Ranked variants of an antibody Fv against ribosomal protein uL23

The target is large ribosomal subunit protein uL23 from Methylococcus capsulatus.

Target sequence: MNQIELMRTLIAPVVSEKSTAGAEKNRQFVFRVKPAASKLQIKSAVELMFGVKVDSVRILNVKGKSKRFGRFMGQRSDWKKAYVKLKPGFDIELAVN

Starting Fv, numbered sequentially along each chain: VH: EVQLVQSGAEVKKPGASVKVSCKASGYNLSISNIHWVRQAPGQGLEWIGGIYLVTDETKYRRKFQGRVTMTADTSTSTVYMELSSLRSEDTAVYYCTRYKVGFFNAVIDYWGQGTLVTVSS VL: DVQVTQSPSSLSASVGDRVTITCRSSQSLDLFGFMKYLSWYLHKPGKAPQLLIYGVSNRLSGVPDRFSGSGSGTDFTLTISSLQPEDFATYYCLQVLFEPFTFGQGTKVEIK

Structure prediction before any mutation:
């Protein structure tokens, strides 16, 4: 898997008061990731993108909910959440300015 | 005030090596990343590589792999770039830079003053 | 490698003119909705490059309001709303998402 494909494993940060507190206190960062992403892929992507070392990755599959689109019913896609904890001595600043 | 102060100009012959220093002040170097960029005469800016001081890792652009070594001495807040087997096309101004990557953004925000390296026979 | 192409290569303008410089990347540079990886620099001969805009649109503190950045995905723009004599320089965009980090080829802005 090339660098571009690997980094696209990470779809978006998950931002909330809880995830921000986890980042500040516990070196734990939360990402929305591709449903097919493995723990190893997620670890590698975070290490590549942020120049850090990952201690552990925990994943949670989140079930999509039904949603109406005009007169049609559709299903939001299932998505995967990753809790990424950095090894001691590593951190990611939330904003670099 | 963040500053990056580089060593002075160098004149070298082909096949020699050069070691450029970059002294950081106004922030804690040991938790930062220093990247090197060069500009040859009449050319644009070219990224060479970087040293990630928290991980003690280096990353080099492929064309420099095997010829470039980046090191740091955190006790003197100084990073070094050594380029070996110099060629005339390595004549350039070499800049050290501070690279920051965060959860929401990334940037090269500070540059050294530049070091002219001239390679001539 | 990610290619970054600037346009135009050079331009001449008068003081007070609006100047627009574009930067196109071969890969999308806004991989997280909140994470932006394109910056703009001003570079004058004999001086180090100076950061103007980071994260596509964020003006560095101390940079005059006449400088603005915009864009998303692969297409990005630096705008100088009213060119001043001190704005004569070469401008570079830089992507820092994919290694190797790559600069645009530069845009030389000359003041008439």
């Amino acid at each position: 898997m090339n660098q571009i494909e690997l980094m696209r494993t990470l779809i978006a940060p998950v931002v909330s008061e809880k995830s921000t507190a986890g980042a500040e206190k516990n070196r734990q960062f939360v990402f929305r990731v591709k449903p097919a992403a493995s723990k190893l892929q997620i670890k590698s992507a975070v290490e590549l993108m942020f120049g850090v070392k990952v201690d552990s990755v925990r994943i949670l599959n989140v079930k999509g909910k039904s949603k109406r689109f005009g007169r049609f019913m559709g299903q939001r896609s299932d998505w995967k959440k990753a809790y990424v904890k950095l090894k001691p001595g590593f951190d990611i600043e939330l904003a670099v300015n | 005030e963040v500053q990056l102060v580089q060593s002075g100009a160098e004149v070298k012959k082909p096949g020699a090596s050069v070691k450029v220093s970059c002294k950081a002040s106004g922030y804690n170097l040991s938790i930062s990343n220093i990247h090197w960029v060069r500009q040859a005469p009449g050319q644009g800016l070219e990224w060479i590589g970087g040293i990630y001081l928290v991980t003690d890792e280096t990353k080099y652009r492929r064309k420099f792999q095997g010829r470039v070594t980046m090191t740091a001495d955190t006790s003197t807040s100084t990073v070094y770039m050594e380029l070996s087997s110099l060629r005339s096309e390595d004549t350039a101004v070499y800049y050290c830079t501070r690279y920051k990557v965060g959860f929401f953004n990334a940037v090269i925000d500070y540059w050294g003053q530049g070091t002219l390296v001239t390679v001539s026979s | 490698d990610v290619q970054v192409t600037q346009s135009p290569s050079s331009l001449s303008a008068s003081v007070g003119d609006r100047v627009t410089i574009t930067c196109r990347s071969s890969q999308s540079l806004d991989l997280f909705g909140f994470m932006k990886y394109l910056s703009w620099y001003l570079h004058k001969p004999g001086k180090a490059p100076q950061l103007l805009i980071y994260g596509v649109s964020n003006r560095l503190s101390g940079v005059p309001d006449r400088f603005s950045g915009s864009g998303s995905g692969t297409d990005f723009t630096l705008t100088i709303s009213s060119l001043q004599p001190e704005d004569f320089a070469t401008y570079y965009c830089l992507q820092v998402l994919f290694e190797p980090f790559t600069f645009g080829q530069g845009t030389k802005v000359e003041i008439k």

All structures and binding effects described here are predicted by computation, and none has been measured.

The first candidate, light-chain Y54L, ranks about the same as the starting design, which remains the incumbent. This framework tyrosine rests against target N97, whereas leucine meets the neighbouring V96. The pose also shifts, and heavy-chain E57 loses its salt bridge to target K53 while nonpolar contacts form elsewhere. These differences may offset one another.

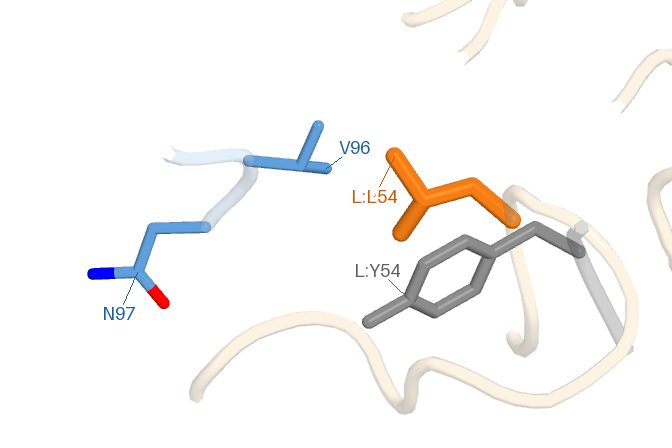
Light-chain Y54L beside target V96 and N97, with the old side chain in gray, the new one in orange and target residues in blue. In every panel, a dashed line is a polar contact in that particular model; the text counts only contacts that most of the models share.

Heavy-chain F103L + light-chain F32P gives a large predicted gain and becomes the incumbent. In CDR-H3, leucine keeps the phenylalanine's contacts with target P13, F31 and L94 and exchanges F29 for F50 and I92. Its backbone hydrogen bond to target E93 persists, although the loop's backbone bonds to L94 disappear. In CDR-L1, proline retains target M49 but gives up L10 through P13, and light-chain F34 spreads onto target L10, I11 and M49. The smaller residues may let both loops settle against this hydrophobic surface, but neither change can be credited alone.

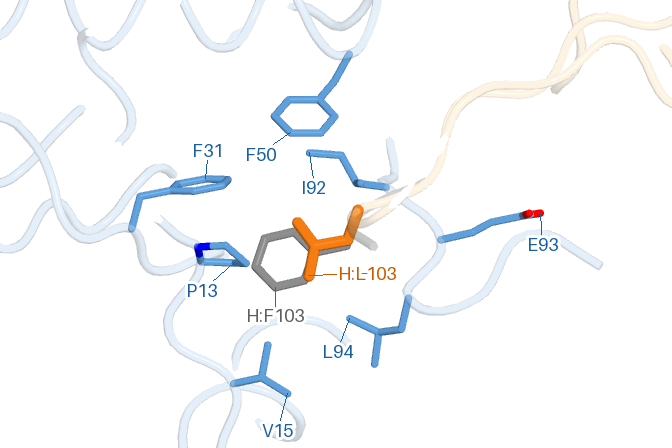
Heavy-chain F103L among target P13, F31, F50, I92, E93 and L94.

Heavy-chain L103K ranks far worse than the incumbent. The candidate has no reliably modelled pose, so its contacts cannot be described. Leucine sits among target P13, F31, F50, I92 and L94, all nonpolar, and the likely cost is that of burying a charged amine there.

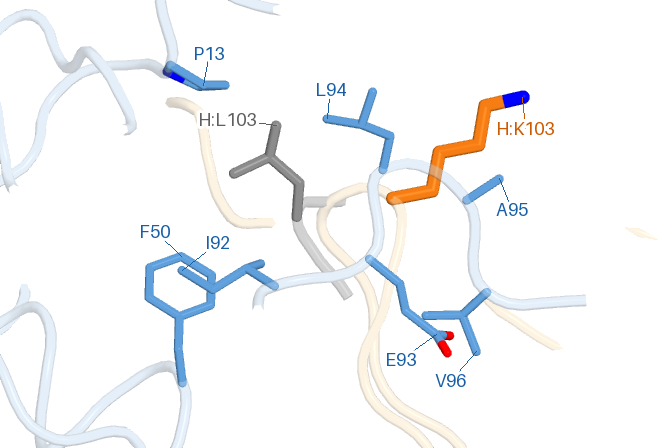
Heavy-chain L103K, overlaid on the earlier design's pose, near target P13, F50 and I92 through V96.

Light-chain F34W ranks better and is carried forward. Both aromatic residues lie along target L10 through P13 and touch M49, but tryptophan reaches target F31 in place of F50. Its broader ring may cover this strand more fully from CDR-L1.

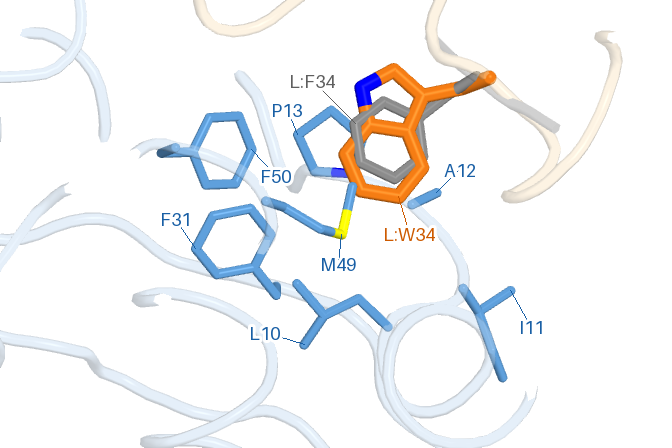
Light-chain F34W against target L10 through P13, F31, M49 and F50.

Heavy-chain G102T + light-chain W34F leaves the ranking essentially unchanged, and the incumbent stays. The CDR-H3 glycine only grazes target F50, I92 and E93, while threonine rests against A95 and V96. The restored phenylalanine trades target F31 back for F50. Since tryptophan ranks better when compared alone, threonine may compensate for its removal, though this pair does not establish that.

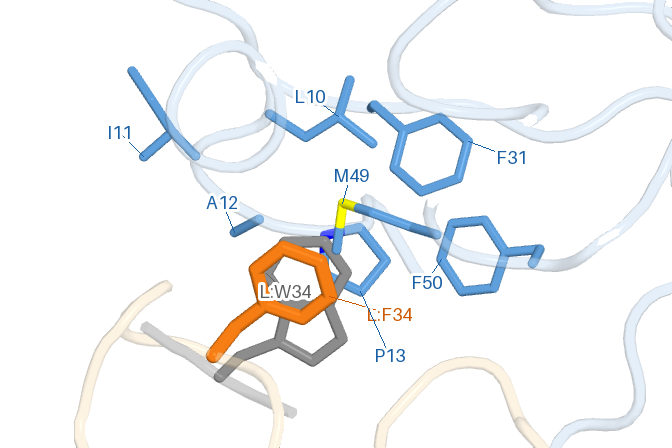
Light-chain W34F with target L10 through P13, F31, M49 and F50.

Light-chain M35W produces a predicted loss and is set aside. The CDR-L1 methionine touches target F50, and tryptophan adds M49. Its neighbours give ground, however: light-chain P32 loses target M7, and light-chain W34 loses target F31. The bulky ring may crowd the loop, at a cost that a regained salt bridge between heavy-chain E57 and target K53 apparently does not cover.

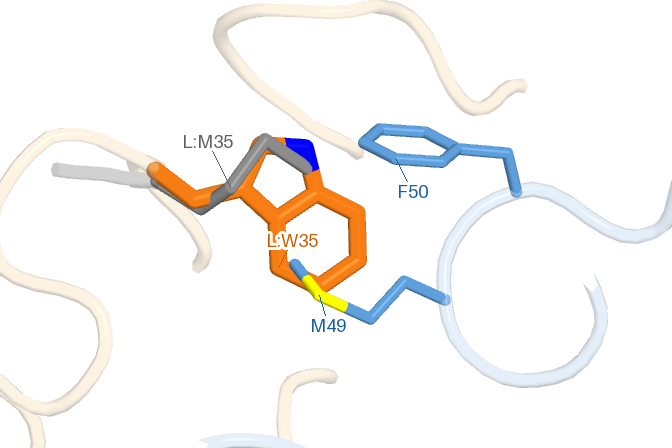
Light-chain M35W beside target M49 and F50.

With light-chain P32I, the design ranks better and replaces the incumbent. Isoleucine touches the same helical target residues as proline, M7 and M49, so the partners alone do not explain the gain. A branched aliphatic group may fit the methionines better, or removing proline may relax the loop. Consistent with a small rearrangement, light-chain L31 exchanges packing against target R8 for a backbone hydrogen bond to it. Heavy-chain I31 and V54 gain target F90 and K53 respectively, while light-chain W34 and M35 lose target F31 and F50.

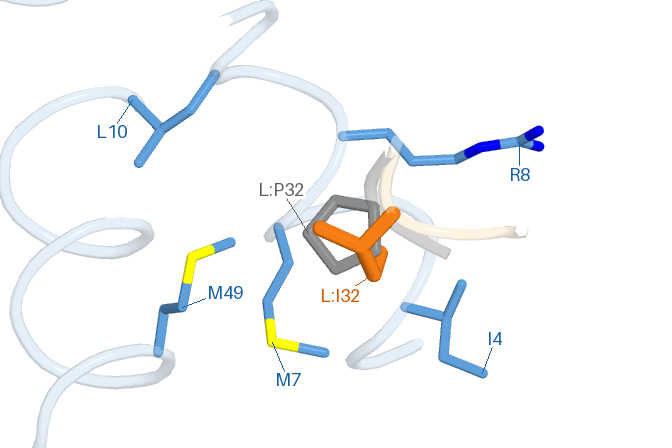
Light-chain P32I near target I4, M7, R8, L10 and M49.

Light-chain L31Q makes no appreciable difference to the ranking and is not retained. Glutamine keeps the backbone hydrogen bond to target R8 and bonds further with that residue, but loses leucine's contact with target I4. Polar and nonpolar contacts seem to be of similar value at this CDR-L1 position.

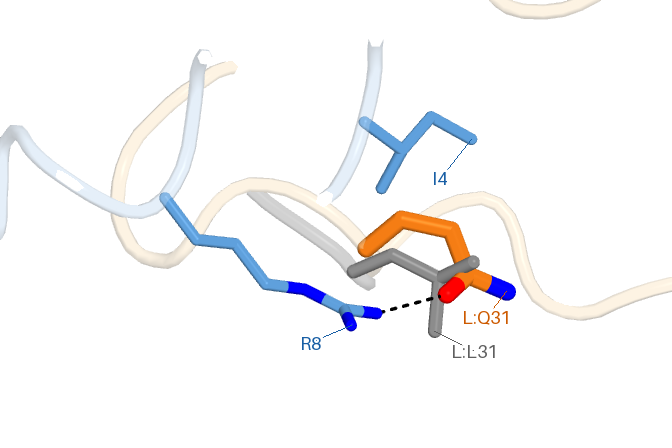
Light-chain L31Q with target I4 and R8.

For heavy-chain L103N + light-chain Y54V, the result is a large predicted loss. Asparagine preserves the backbone bond to target E93 and the contacts with P13, I92 and L94, but no longer reaches F31 or F50. Valine meets target N97 and gives up the tyrosine's packing and hydrogen bond at V96. A polar amide in a hydrophobic pocket is the more plausible cause, although the changes are not separated here.

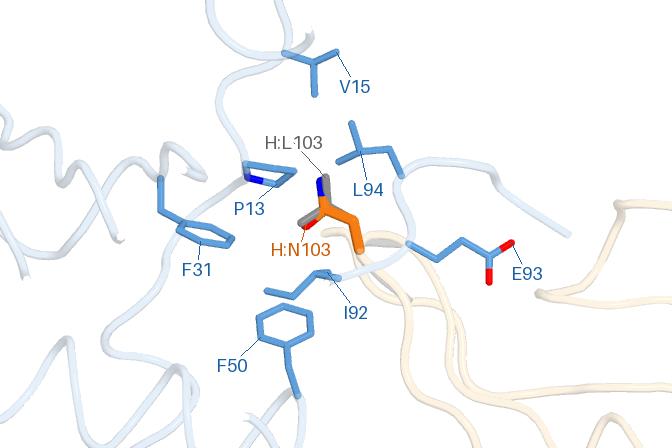
Heavy-chain L103N among target P13, F31, F50, I92, E93 and L94.

Heavy-chain L103W + light-chain S61N ranks far worse than the incumbent. Tryptophan keeps the backbone bond to target E93 and gains V15 but loses F50, and the adjacent heavy-chain F104 comes away from target P13. In CDR-L2, serine has no consistent partner and asparagine merely brushes target N97. This suggests that the indole is too large for the pocket, though a contribution from the light-chain change cannot be excluded.

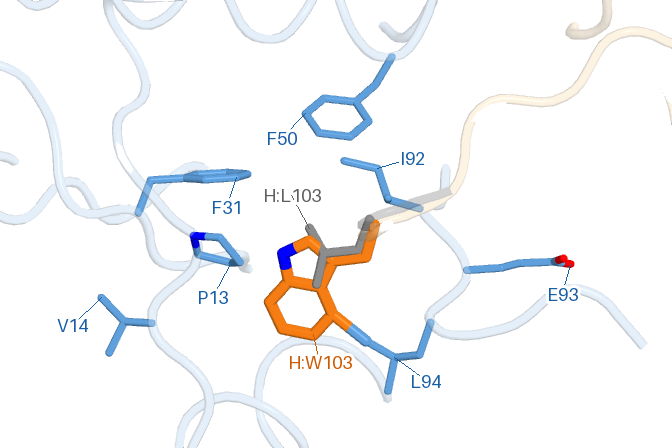
Heavy-chain L103W among target P13, V14, F31, F50 and I92 through L94.

Light-chain I32R brings a large predicted loss. Arginine leaves target M7 and M49, touches I11 and places its positive charge near target R8 and K34. Repulsion and the lost packing against the methionines probably both contribute. Heavy-chain L103 and F104 regain backbone hydrogen bonds to target L94, but other contacts lapse, including that of light-chain L31 with target I4.

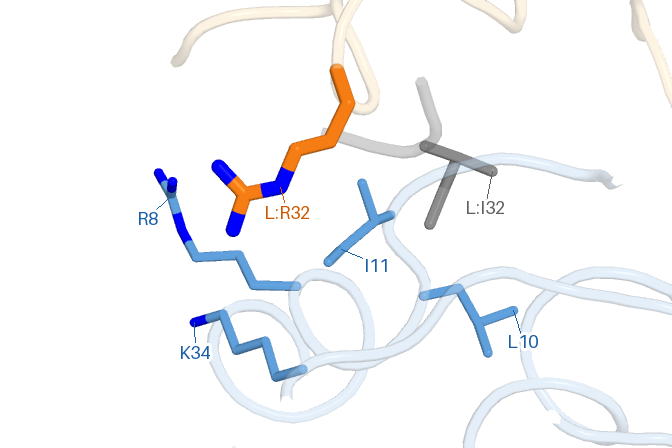
Light-chain I32R, with the earlier binder overlaid on the new pose, near target R8, L10, I11 and K34.

Heavy-chain V101A ranks level with the incumbent, which keeps its valine. Alanine still touches target F50, while light-chain I32 and M35 pick up target R8 and F50 respectively. A small nonpolar side chain appears sufficient at this point in CDR-H3.

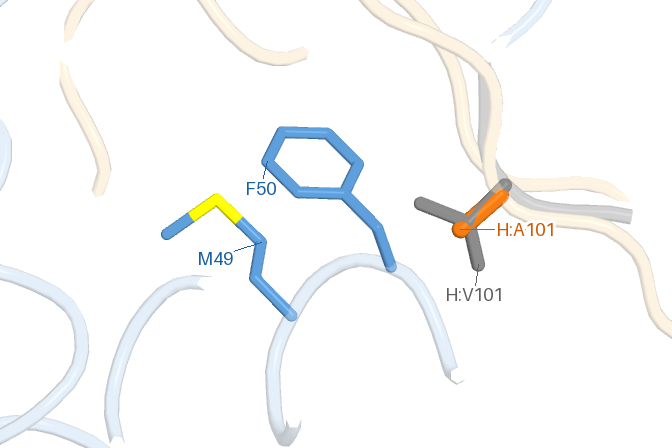
Heavy-chain V101A beside target M49 and F50.

Heavy-chain N105Q + light-chain W34F yields neither a predicted gain nor a loss and is not adopted. The CDR-H3 asparagine makes only glancing contact with target V96, whereas the longer glutamine hydrogen-bonds to the backbone of target L94. Phenylalanine keeps the tryptophan's partners and adds target F50, and light-chain M35 gains target M49. The new bond may balance the smaller ring, or tryptophan's advantage may be smaller in this background.

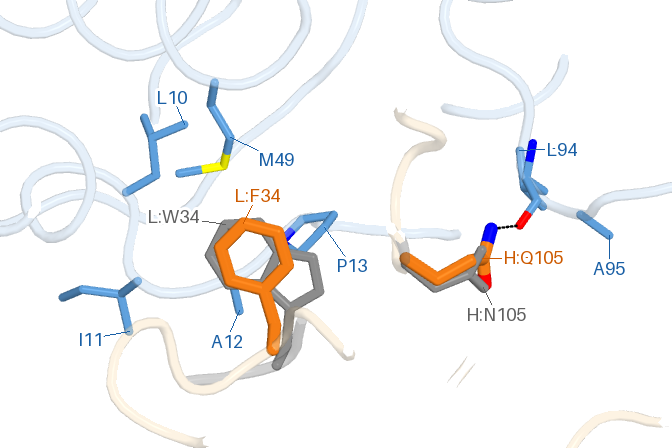
Light-chain W34F + heavy-chain N105Q with target L10 through P13, M49, L94 and A95.

Heavy-chain K100V + light-chain Y54V ranks about the same, so the incumbent stands. The CDR-H3 lysine's salt bridge to target E93 disappears, and its replacement finds no lasting partner. The light-chain valine only skims target V96, where tyrosine both packs and hydrogen-bonds, and heavy-chain L103 loses target F50. The contacts do not explain why the ranking holds; the polar interactions may be worth little in competition with water.

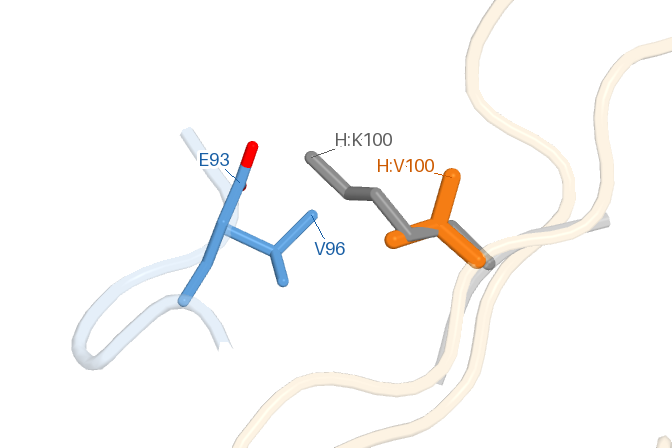
Heavy-chain K100V near target E93 and V96.

Heavy-chain G102S is neutral in the ranking, and glycine is kept. Serine replaces faint contacts with target F50, I92 and E93 by packing against A95, and light-chain I32 gains target R8. There seems to be room for a small side chain here, with no clear benefit.

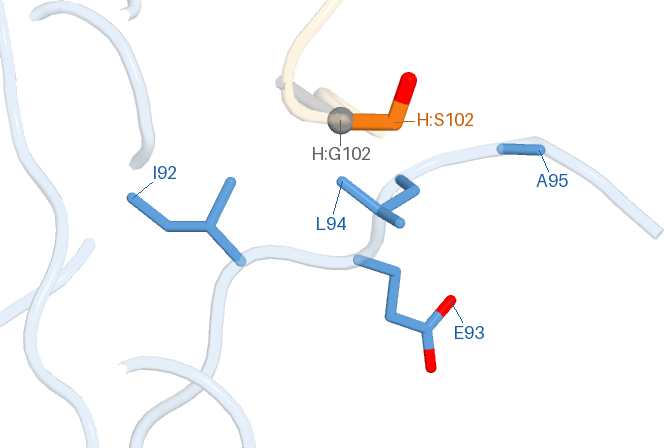
Heavy-chain G102S alongside target I92 through A95.

The best design overall is the incumbent established by light-chain P32I. It differs from the start by heavy-chain F103L + light-chain F32I + light-chain F34W, ranks far better than the start and has a confidently predicted interface.

Final Fv sequence: VH: EVQLVQSGAEVKKPGASVKVSCKASGYNLSISNIHWVRQAPGQGLEWIGGIYLVTDETKYRRKFQGRVTMTADTSTSTVYMELSSLRSEDTAVYYCTRYKVGLFNAVIDYWGQGTLVTVSS VL: DVQVTQSPSSLSASVGDRVTITCRSSQSLDLIGWMKYLSWYLHKPGKAPQLLIYGVSNRLSGVPDRFSGSGSGTDFTLTISSLQPEDFATYYCLQVLFEPFTFGQGTKVEIK

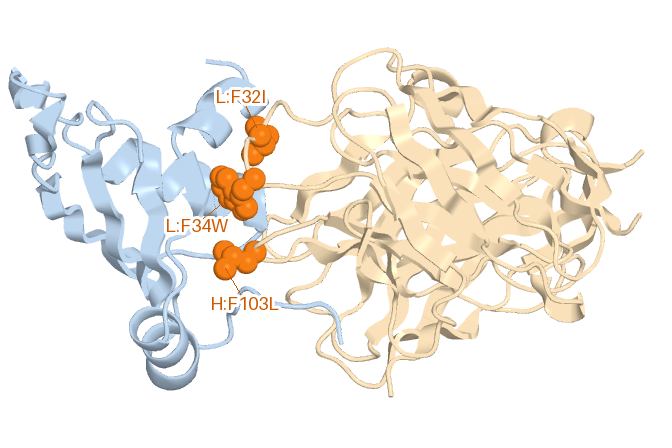
The whole final complex, with the target in pale blue, the binder in pale orange and the side chains that differ from the start as orange spheres.

Against this target, the predictions favor well-sized hydrophobic side chains on CDR-H3 and CDR-L1. Heavy-chain position 103 carries leucine in the best-ranked designs, set among target P13, F31, F50, I92 and L94 with a backbone bond to E93. Light-chain position 32 favors isoleucine against target M7 and M49. Light-chain position 34 suits an aromatic ring along target L10 through P13, with tryptophan preferred in the direct comparison and phenylalanine keeping pace in paired changes. Heavy-chain positions 100, 101, 102 and 105 and light-chain positions 31 and 54 appear more permissive, and candidates that add a hydrogen bond or remove a salt bridge there rank about the same.

The predictions argue against a positive charge at heavy-chain position 103 or at light-chain position 32, near target R8 and K34, and against tryptophan at light-chain position 35. On the less direct evidence of paired changes, they also disfavor a polar or very bulky residue at heavy-chain position 103.